The target is the activator of osmoprotectant transporter ProP.

Target sequence: MKSMNTSTTTQPEAVEPATAAAAPTAAPTPRALLKQLQTQFPAFRDFLPLSIGIDKQLLAVMPELDRKTMRTALGIHTGSLRYLKVMEKAKVRHNLDGTPGAEVTDTHRAHATEVLKERYKKEAERKKAERDAKAAEEAARVRADKLNQLAAKFSRKG

Starting nanobody, numbered sequentially along the chain: EVQLVESGGGLVQPGGSLRLSCAASGFNFRASVMSWVRQAPGKGLEWIGRIITEEYKRYNPSLESLVTISRDNSKNTLYLQMNSLRAEDTATYYCARGKLKIHSGTPYLYMDVWGQGTTVTVSS

This is the structural model for those sequences.
Amino acid sequence: MKSMNTSTTTQPEAVEPATAAAAPTAAPTPRALLKQLQTQFPAFRDFLPLSIGIDKQLLAVMPELDRKTMRTALGIHTGSLRYLKVMEKAKVRHNLDGTPGAEVTDTHRAHATEVLKERYKKEAERKKAERDAKAAEEAARVRADKLNQLAAKFSRKG
Amino acid sequence: EVQLVESGGGLVQPGGSLRLSCAASGFNFRASVMSWVRQAPGKGLEWIGRIITEEYKRYNPSLESLVTISRDNSKNTLYLQMNSLRAEDTATYYCARGKLKIHSGTPYLYMDVWGQGTTVTVSS
């Protein structure tokens, strides 16, 4: 029988059988799963614009995935600032292995722009509120100090 | 260069146990899907299972109760634990690196690098 140990020559291709049994697994947290996907797959590792059917591709390769955990992990990834910035200017979506697929529509790019604008607006509002609260706290402290100085002045005379 | 080297094969009695090792080098082992495959004398290749992480393993249903695949990423080593061995488990055992390929929009996980194999003989 011909040897299968040929790292520099023709290598046999074998596809995982469709009926293979899934090992019992404890589902990881969505963030742990996302880290694993970013380790294993170029599309996640490189923050490439993802194929619309990326969840179907994941389940074809990893049928043992818990669908809820997968959807949460995908949501964390696609909702991240880094991913949204990529999608804002994206032209082509990518398959799990990093190869190109369908085009990104103008609608999807515009959506990414709108989500980014909303996040920047909310961050600016939060920072303004922090500055206003800090300024108000300082003003109240200064006012209280002046009142205490006045109160101390009158009670000594008393 | 990419290399996979199996070890731990030998003669074992029926009902016995054996642990095979696969030393990997020349690639990012931690990021790779790894598989075990065996070939009995005069037979075709039989897939044993694959491991992505300790949380994500799949096995051939006919072997599921007999084998455990594990990996140690710090040692770049893949393991196959076999228990309750039978004469029909006599085979050359190969480790293989999995590679994802998208063909016509459909993902396939295939084995692109193979070791030389280690021979297990189950005999009284």
């Amino acid at each position: 029988m011909k040897s299968m140990n040929t790292s520099t020559t023709t290598q046999p291709e074998a596809v995982e059988p469709a009926t293979a049994a899934a090992a019992p697994t404890a589902a990881p947290t969505p963030r742990a799963l996302l880290k694993q996907l970013q380790t294993q797959f170029p599309a996640f590792r490189d923050f490439l614009p993802l194929s619309i059917g990326i969840d179907k591709q994941l389940l074809a390769v990893m049928p043992e995935l818990d669908r809820k955990t997968m959807r949460t992990a995908l949501g964390i990834h696609t909702g991240s600032l880094r991913y949204l910035k990529v999608m804002e200017k994206a032209k082509v979506r990518h398959n799990l292995d990093g190869t190109p697929g369908a085009e990104v529509t103008d609608t999807h790019r515009a959506h990414a722009t709108e989500v980014l604008k909303e996040r920047y607006k909310k961050e600016a509002e939060r920072k303004k509120a922090e500055r206003d609260a800090k300024a108000a706290e300082e003003a109240a402290r200064v006012r209280a100090d002046k009142l205490n100085q006045l109160a101390a002045k009158f009670s000594r005379k008393g | 260069e990419v290399q996979l080297v199996e070890s731990g094969g030998g003669l074992v009695q029926p009902g016995g146990s054996l642990r095979l090792s696969c030393a990997a080098s020349g690639f990012n082992f931690r990021a790779s899907v790894m598989s075990w495959v065996r070939q009995a004398p005069g037979k075709g290749l039989e897939w044993i299972g694959r491991i992505i992480t300790e949380e994500y393993k799949r096995y051939n249903p006919s072997l599921e109760s007999l084998v455990t695949i594990s990996r140690d990423n710090s040692k770049n080593t893949l393991y196959l634990q076999m228990n309750s061995l039978r004469a029909e488990d006599t085979a050359t055992y190969y480790c293989a690196r999995g590679k994802l390929k998208i063909h016509s929009g459909t993902p396939y996980l295939y084995m692109d690098v193979w070791g030389q194999g280690t021979t297990v003989t189950v005999s009284s």

All structures and binding effects here are predictions, made by assessing modelled interfaces rather than by measurement.

Q: The binder's Tyr110, in CDR3, only grazes the target's Ala14. Is Y110G predicted to favour binding or disfavour it?

A: Neither, it seems. Gly110 makes no lasting contact, and the ring appears dispensable. Elsewhere, the binder's backbone gains a hydrogen bond from Glu55 to target Thr25 and loses one from Ile102 to target Asp97. The starting nanobody remains the working design.

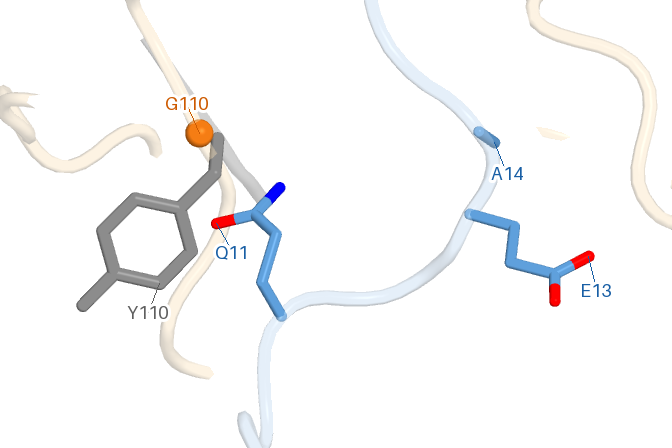
Y110G beside target Gln11, Glu13 and Ala14, with the old side chain gray, the new residue orange and the target's residues blue. Throughout, dashed lines are the polar contacts of just the one model drawn; the text follows the consensus of the predictions, so the two can differ.

Q: In CDR2, Arg58 forms a salt bridge with target Glu16 and a hydrogen bond to the Ala20 backbone, while its neighbour Tyr59 pairs backbones with target Ala21. So if I introduce R58F/Y59N, does predicted binding go down?

A: Yes, it drops, and the working design stays. The mutant cannot be placed reliably on the target. Losing the salt bridge is a plausible cause, but the two mutations' effects cannot be separated.

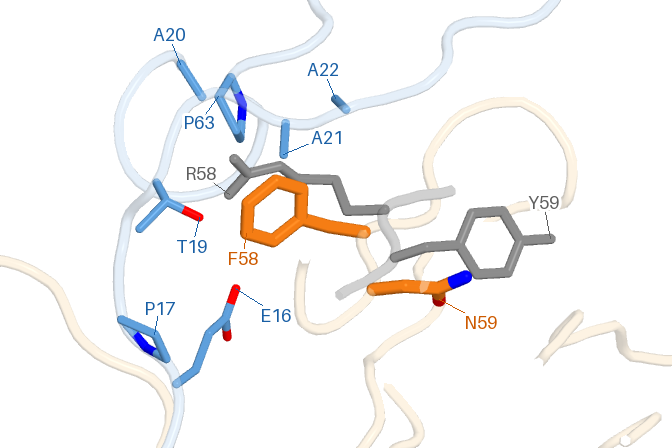
R58F/Y59N with target Glu16, Ala20, Ala21 and Pro63.

Q: Pro107 in CDR3 rests against target Gln57, Ala60 and Val61. Ranking P107A against the working design, which is predicted to bind more strongly?

A: The mutant appears stronger and becomes the working design. Ala107 keeps only the Gln57 contact. Binder Arg58 now also meets target Ala21, while Ile102 loses its backbone hydrogen bond. The contacts do not readily explain the gain; perhaps removing proline's rigid ring lets the loop settle more comfortably.

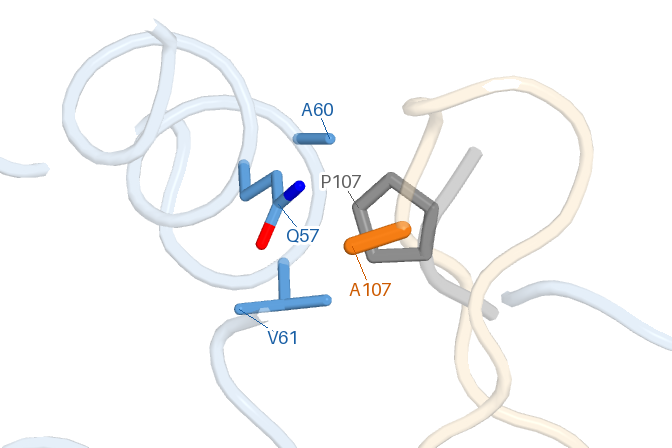
P107A with target Gln57, Ala60 and Val61.

Q: Besides bonding to target Glu16 and Ala20, the binder's Arg58 lies against target Ala21, Pro63 and Glu64. Is the R58T mutant predicted to be a stronger binder?

A: No, it is modelled as weaker and is not kept. Thr58 hydrogen-bonds to target Glu64, but the salt bridge goes, as does the backbone pairing of binder Lys57 with target Ala23. A short, neutral side chain probably cannot span both target segments as arginine does.

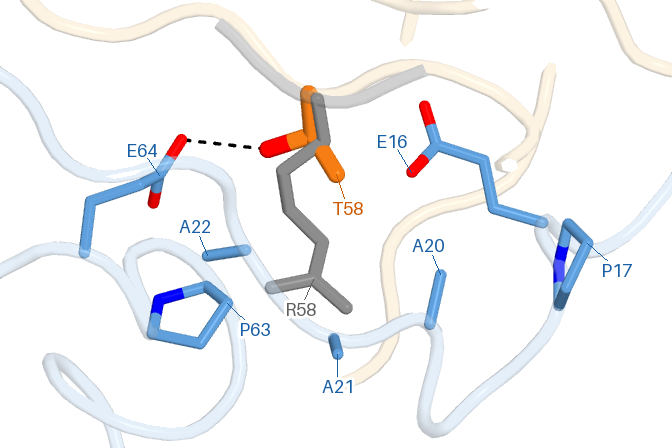
R58T with target Glu16, Ala20, Pro63 and Glu64.

Q: Arg50 in CDR2 forms salt bridges with target Glu16 and Glu64 and hydrogen-bonds to the Val61 backbone. Tell me plainly: does R50Y help or harm predicted binding?

A: It harms it badly, so Arg50 stays. No dependable bound arrangement emerges. The likely reason is that tyrosine cannot replace a positive charge sitting between two acidic side chains.

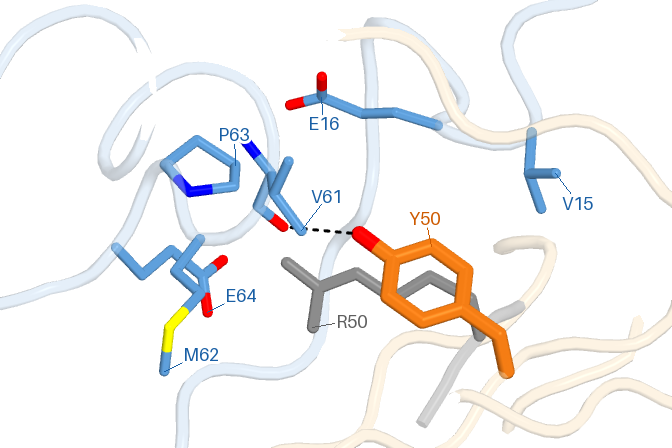
R50Y with target Glu16, Val61 and Glu64.

Q: Ser32 in CDR1 just brushes target Gln40, and Glu54 in CDR2 hardly reaches target Thr25. Sorry to bother you, but is S32N/E54Q expected to be favourable for binding?

A: It is predicted to be neutral, and the working design stands. Asn32 still only brushes Gln40, and Gln54 has no consistent partner. Both positions seem too peripheral for these mild substitutions to matter.

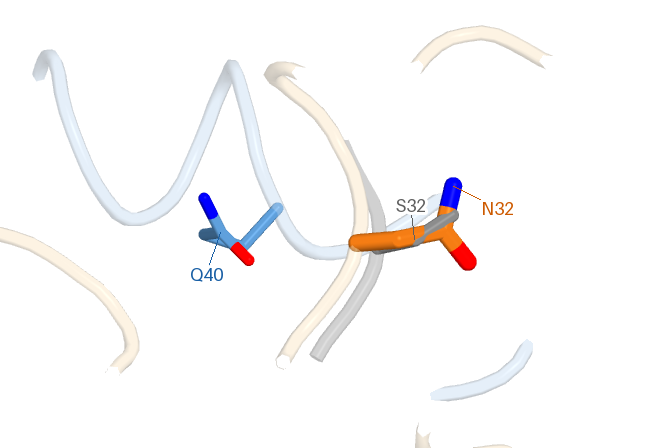
S32N with target Gln40.

Q: Glu55 in CDR2 skims target Thr25 and Gln36, while binder Arg58 holds target Glu16 and Ala20. Does E55Y/R58F favour or disfavour modelled binding?

A: It disfavours it, and neither mutation is kept. Tyr55 leans on target Gln36, and Phe58 on target Ala20, Met62, Pro63 and Glu64. However, position 58 loses its salt bridge, and binder Arg50 loses its own to Glu64. Aromatic contact apparently fails to make up for lost charge pairing, though either mutation could contribute.

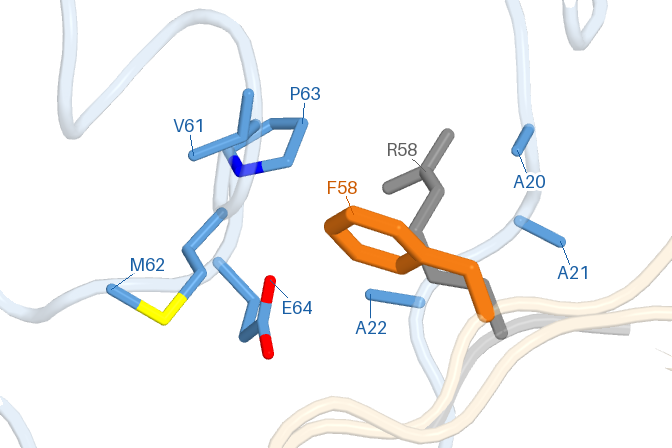
R58F with target Ala20, Met62, Pro63 and Glu64.

Q: The binder's Arg58 touches both Glu16 and Glu64 of the target. So if I introduce R58E, does computed binding go down?

A: Yes, it drops sharply, and the working design is unchanged. The mutant has no trustworthy placement, but a negative charge here would probably repel both glutamates.

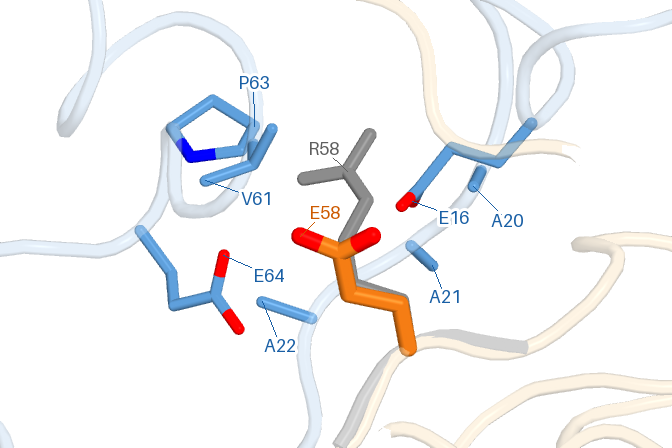
R58E laid onto the working design's pose, with target Glu16, Ala20 and Glu64.

Q: In the working design, Tyr110 now rests on target Ala14. Which is predicted to bind more strongly, that design or Y110W?

A: Neither; they look equivalent, so the mutation is not adopted. Trp110 only grazes target Val15, and binder Tyr108 loses its contact with that residue. The larger ring seems to find no pocket to fill.

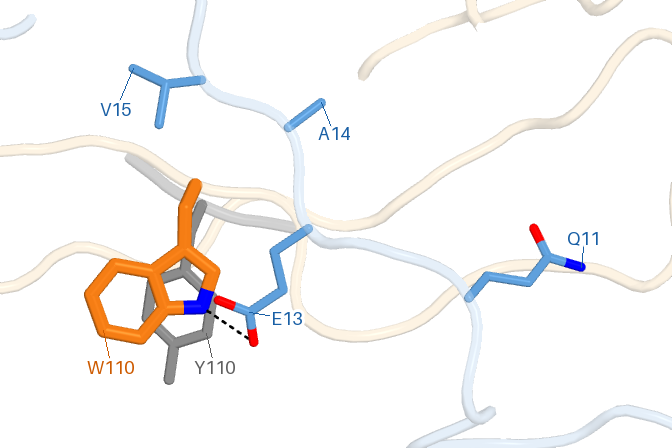
Y110W with target Gln11, Glu13, Ala14 and Val15.

Q: Lys57 in CDR2 lies against target Ala23, and their backbones share a hydrogen bond. Is K57P expected to be a stronger binder?

A: No, it is predicted to be weaker, and Lys57 stays. Pro57 scarcely reaches target Ala23 and Thr25, and binder Tyr59 also loses its backbone bond to target Ala21. Proline lacks an amide hydrogen and restricts backbone shape, which probably disrupts the pairing along this stretch.

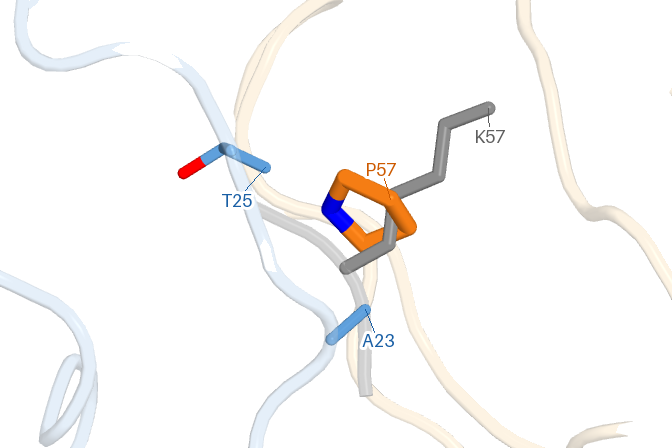
K57P with target Ala23 and Thr25.

Q: Ala107 in CDR3 sits against target Gln57. Put plainly, does A107K help or harm predicted binding?

A: It harms it greatly, so the working design keeps alanine. With no reliable model of the complex, contacts cannot supply a reason, but a long, charged side chain may not fit where CDR3 meets this target helix.

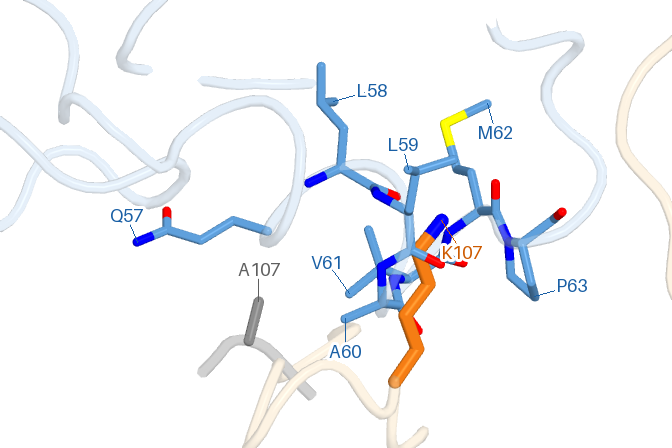
A107K laid onto the working design's pose, with target Gln57, Ala60 and Val61.

Q: In CDR3, Ile102 contacts target Asn95 and Asp97, and Tyr110 contacts target Ala14. If it is no trouble, could you say whether I102V/Y110G is favourable for modelled binding?

A: Yes, it is predicted to be favourable, and both mutations join the working design. Val102 keeps those partners, adds target Gln57 and restores the backbone hydrogen bond to Asp97. Gly110 has no stable contact. The smaller valine may let the loop sit closer. Y110G alone is neutral in the starting nanobody, which points toward I102V, but that mutation is not tested by itself.

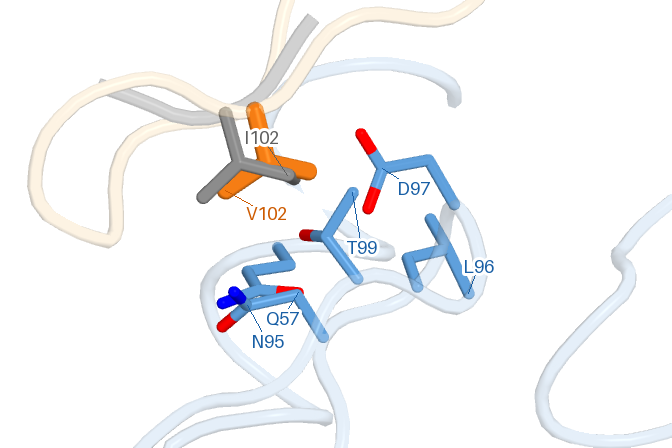
I102V with target Gln57, Asn95 and Asp97.

Q: With CDR3 altered, the binder's Arg58 still bonds to target Glu16 and Ala20. Does R58T favour or disfavour predicted binding in this setting?

A: It disfavours it here too, and is not carried forward. Thr58 again hydrogen-bonds to target Glu64, while binder Lys57 and Tyr59 both lose their backbone pairing with the target. Arginine may help hold the target loop in place for its neighbours.

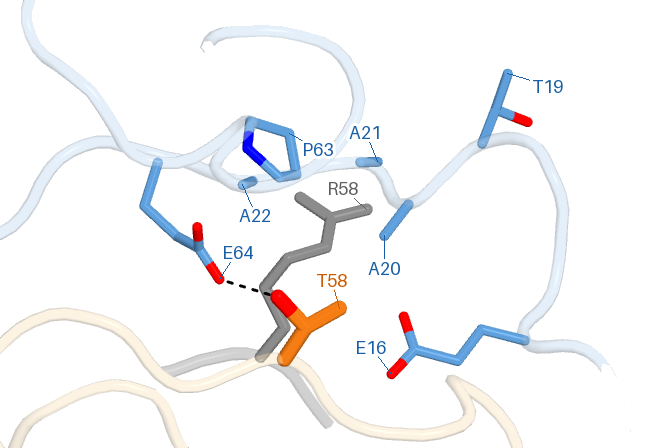
R58T with target Glu16, Ala20, Ala21 and Glu64.

Q: The binder's Arg58 reaches across target Glu16, Ala20, Pro63 and Glu64. So if I introduce R58S, does modelled binding go down?

A: Yes, it falls, and arginine stays. Ser58 makes only glancing contacts, and framework Pro61 loses touch with target Ala20. Although binder Arg50 gains contact with target Glu16, serine seems to lack the reach and charge this site prefers.

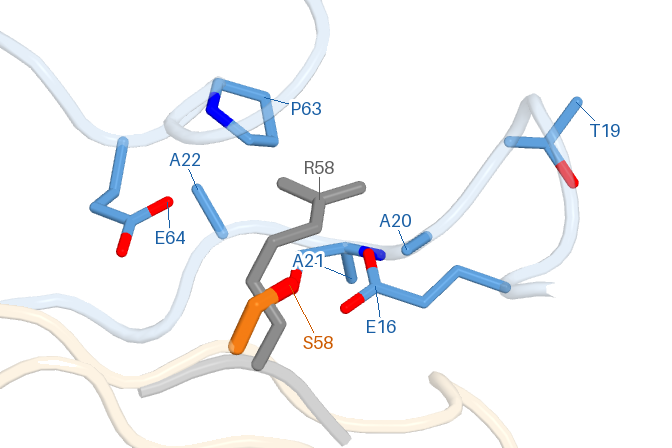
R58S with target Glu16, Ala20, Pro63 and Glu64.

Q: Val33 in CDR1 only just reaches target Gln40. How does V33Q rank against the working design in predicted binding?

A: The mutant appears stronger and becomes the working design. Gln33 hydrogen-bonds to both the backbone and the side chain of Gln40. Binder Thr53 and Glu55 also gain hydrogen bonds to target Gln36, and binder Leu100 meets target Val61. Glutamine's length and amide group probably satisfy polar groups on this helix that valine cannot.

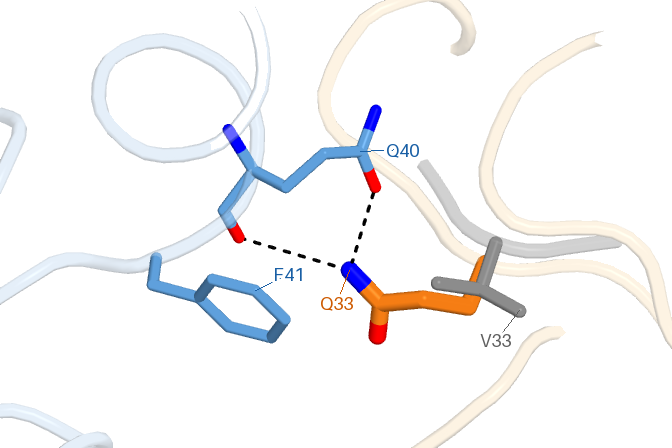
V33Q with target Gln40 and Phe41.

Q: Tyr56 in CDR2 nestles among target Pro28, Leu33, Gln36, Met62, Glu64 and Leu65, while binder Ala107 touches target Gln57. Is Y56V/A107M computed to be a stronger binder?

A: No, it is predicted to be far weaker and is set aside. Val56 retains only Met62, Met107 meets target Leu96, and the binder shifts position, losing the salt bridge from its Arg50 to target Glu64. An underfilled hydrophobic patch, crowding at 107, or both could be responsible.

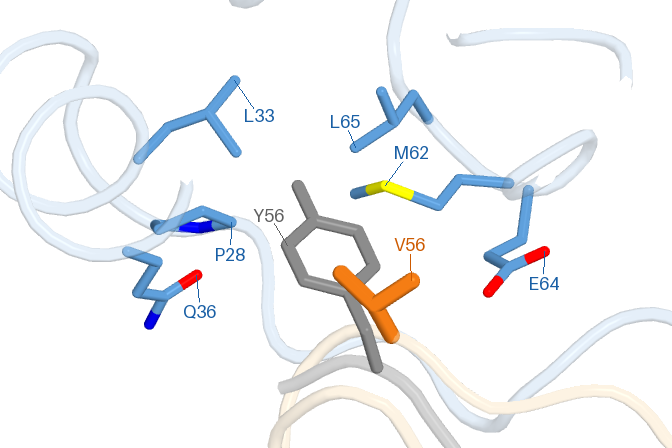
Y56V with target Pro28, Leu33, Met62 and Leu65.

Q: The binder's Ser32 lightly touches target Gln40, and the backbone of Gly105 in CDR3 hydrogen-bonds to target Gln57. In plain terms, does S32K/G105E help or harm predicted binding?

A: It harms it severely, and the working design stands. No convincing bound arrangement is found. Replacing glycine may distort the loop at Gln57, but the lysine could also be to blame.

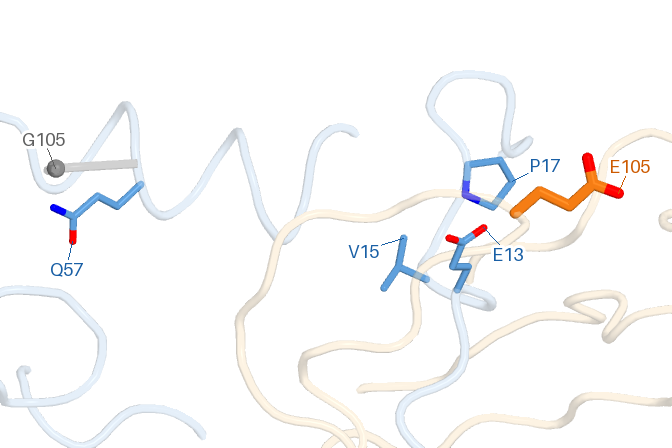
G105E laid onto the working design's pose, with target Glu13, Val15, Pro17 and Gln57.

The best design overall carries V33Q/I102V/P107A/Y110G. It is predicted to bind far better than the starting nanobody, and its interface is modelled with confidence.

Its sequence: EVQLVESGGGLVQPGGSLRLSCAASGFNFRASQMSWVRQAPGKGLEWIGRIITEEYKRYNPSLESLVTISRDNSKNTLYLQMNSLRAEDTATYYCARGKLKVHSGTAYLGMDVWGQGTTVTVSS

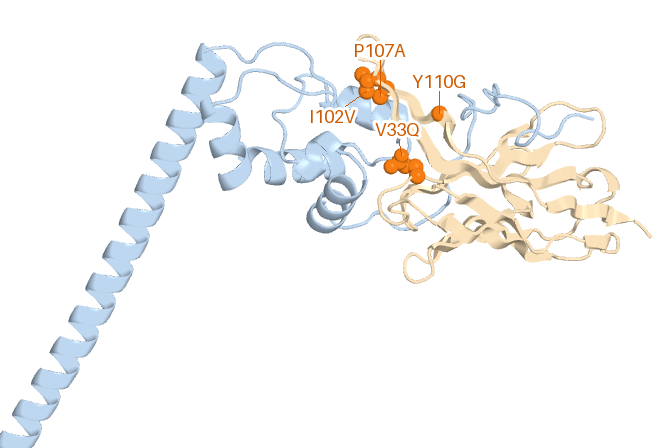
The whole final complex, with the target pale blue, the binder pale orange and the side chains that differ from the start as orange spheres.

The predictions favour a binder anchored by CDR2. Long, positive arginines at 50 and 58 suit the target's Glu16 and Glu64, the ring of Tyr56 covers the hydrophobic patch around target Leu33, Met62 and Leu65, and the backbones at 57 and 59 pair with target Ala23 and Ala21. Framework Trp47 and Pro61 rest on the same long target loop.

Around that core, they favour glutamine at 33 to hydrogen-bond with target Gln40, with polar Thr53 and Glu55 engaging target Gln36. In CDR3, the preferred design has hydrophobic Leu100 and compact Val102 against the target's Asn95 to Asp97 loop, and small residues at 105 and 107 beside target Gln57. Position 110 tolerates very different sizes.

The predictions argue against replacing either arginine, especially with tyrosine at 50 or an acid at 58, and against proline at 57 or a long side chain at 107. Shrinking Tyr56 and adding charge at 32 or 105 also look best avoided, though that evidence comes only from paired mutations.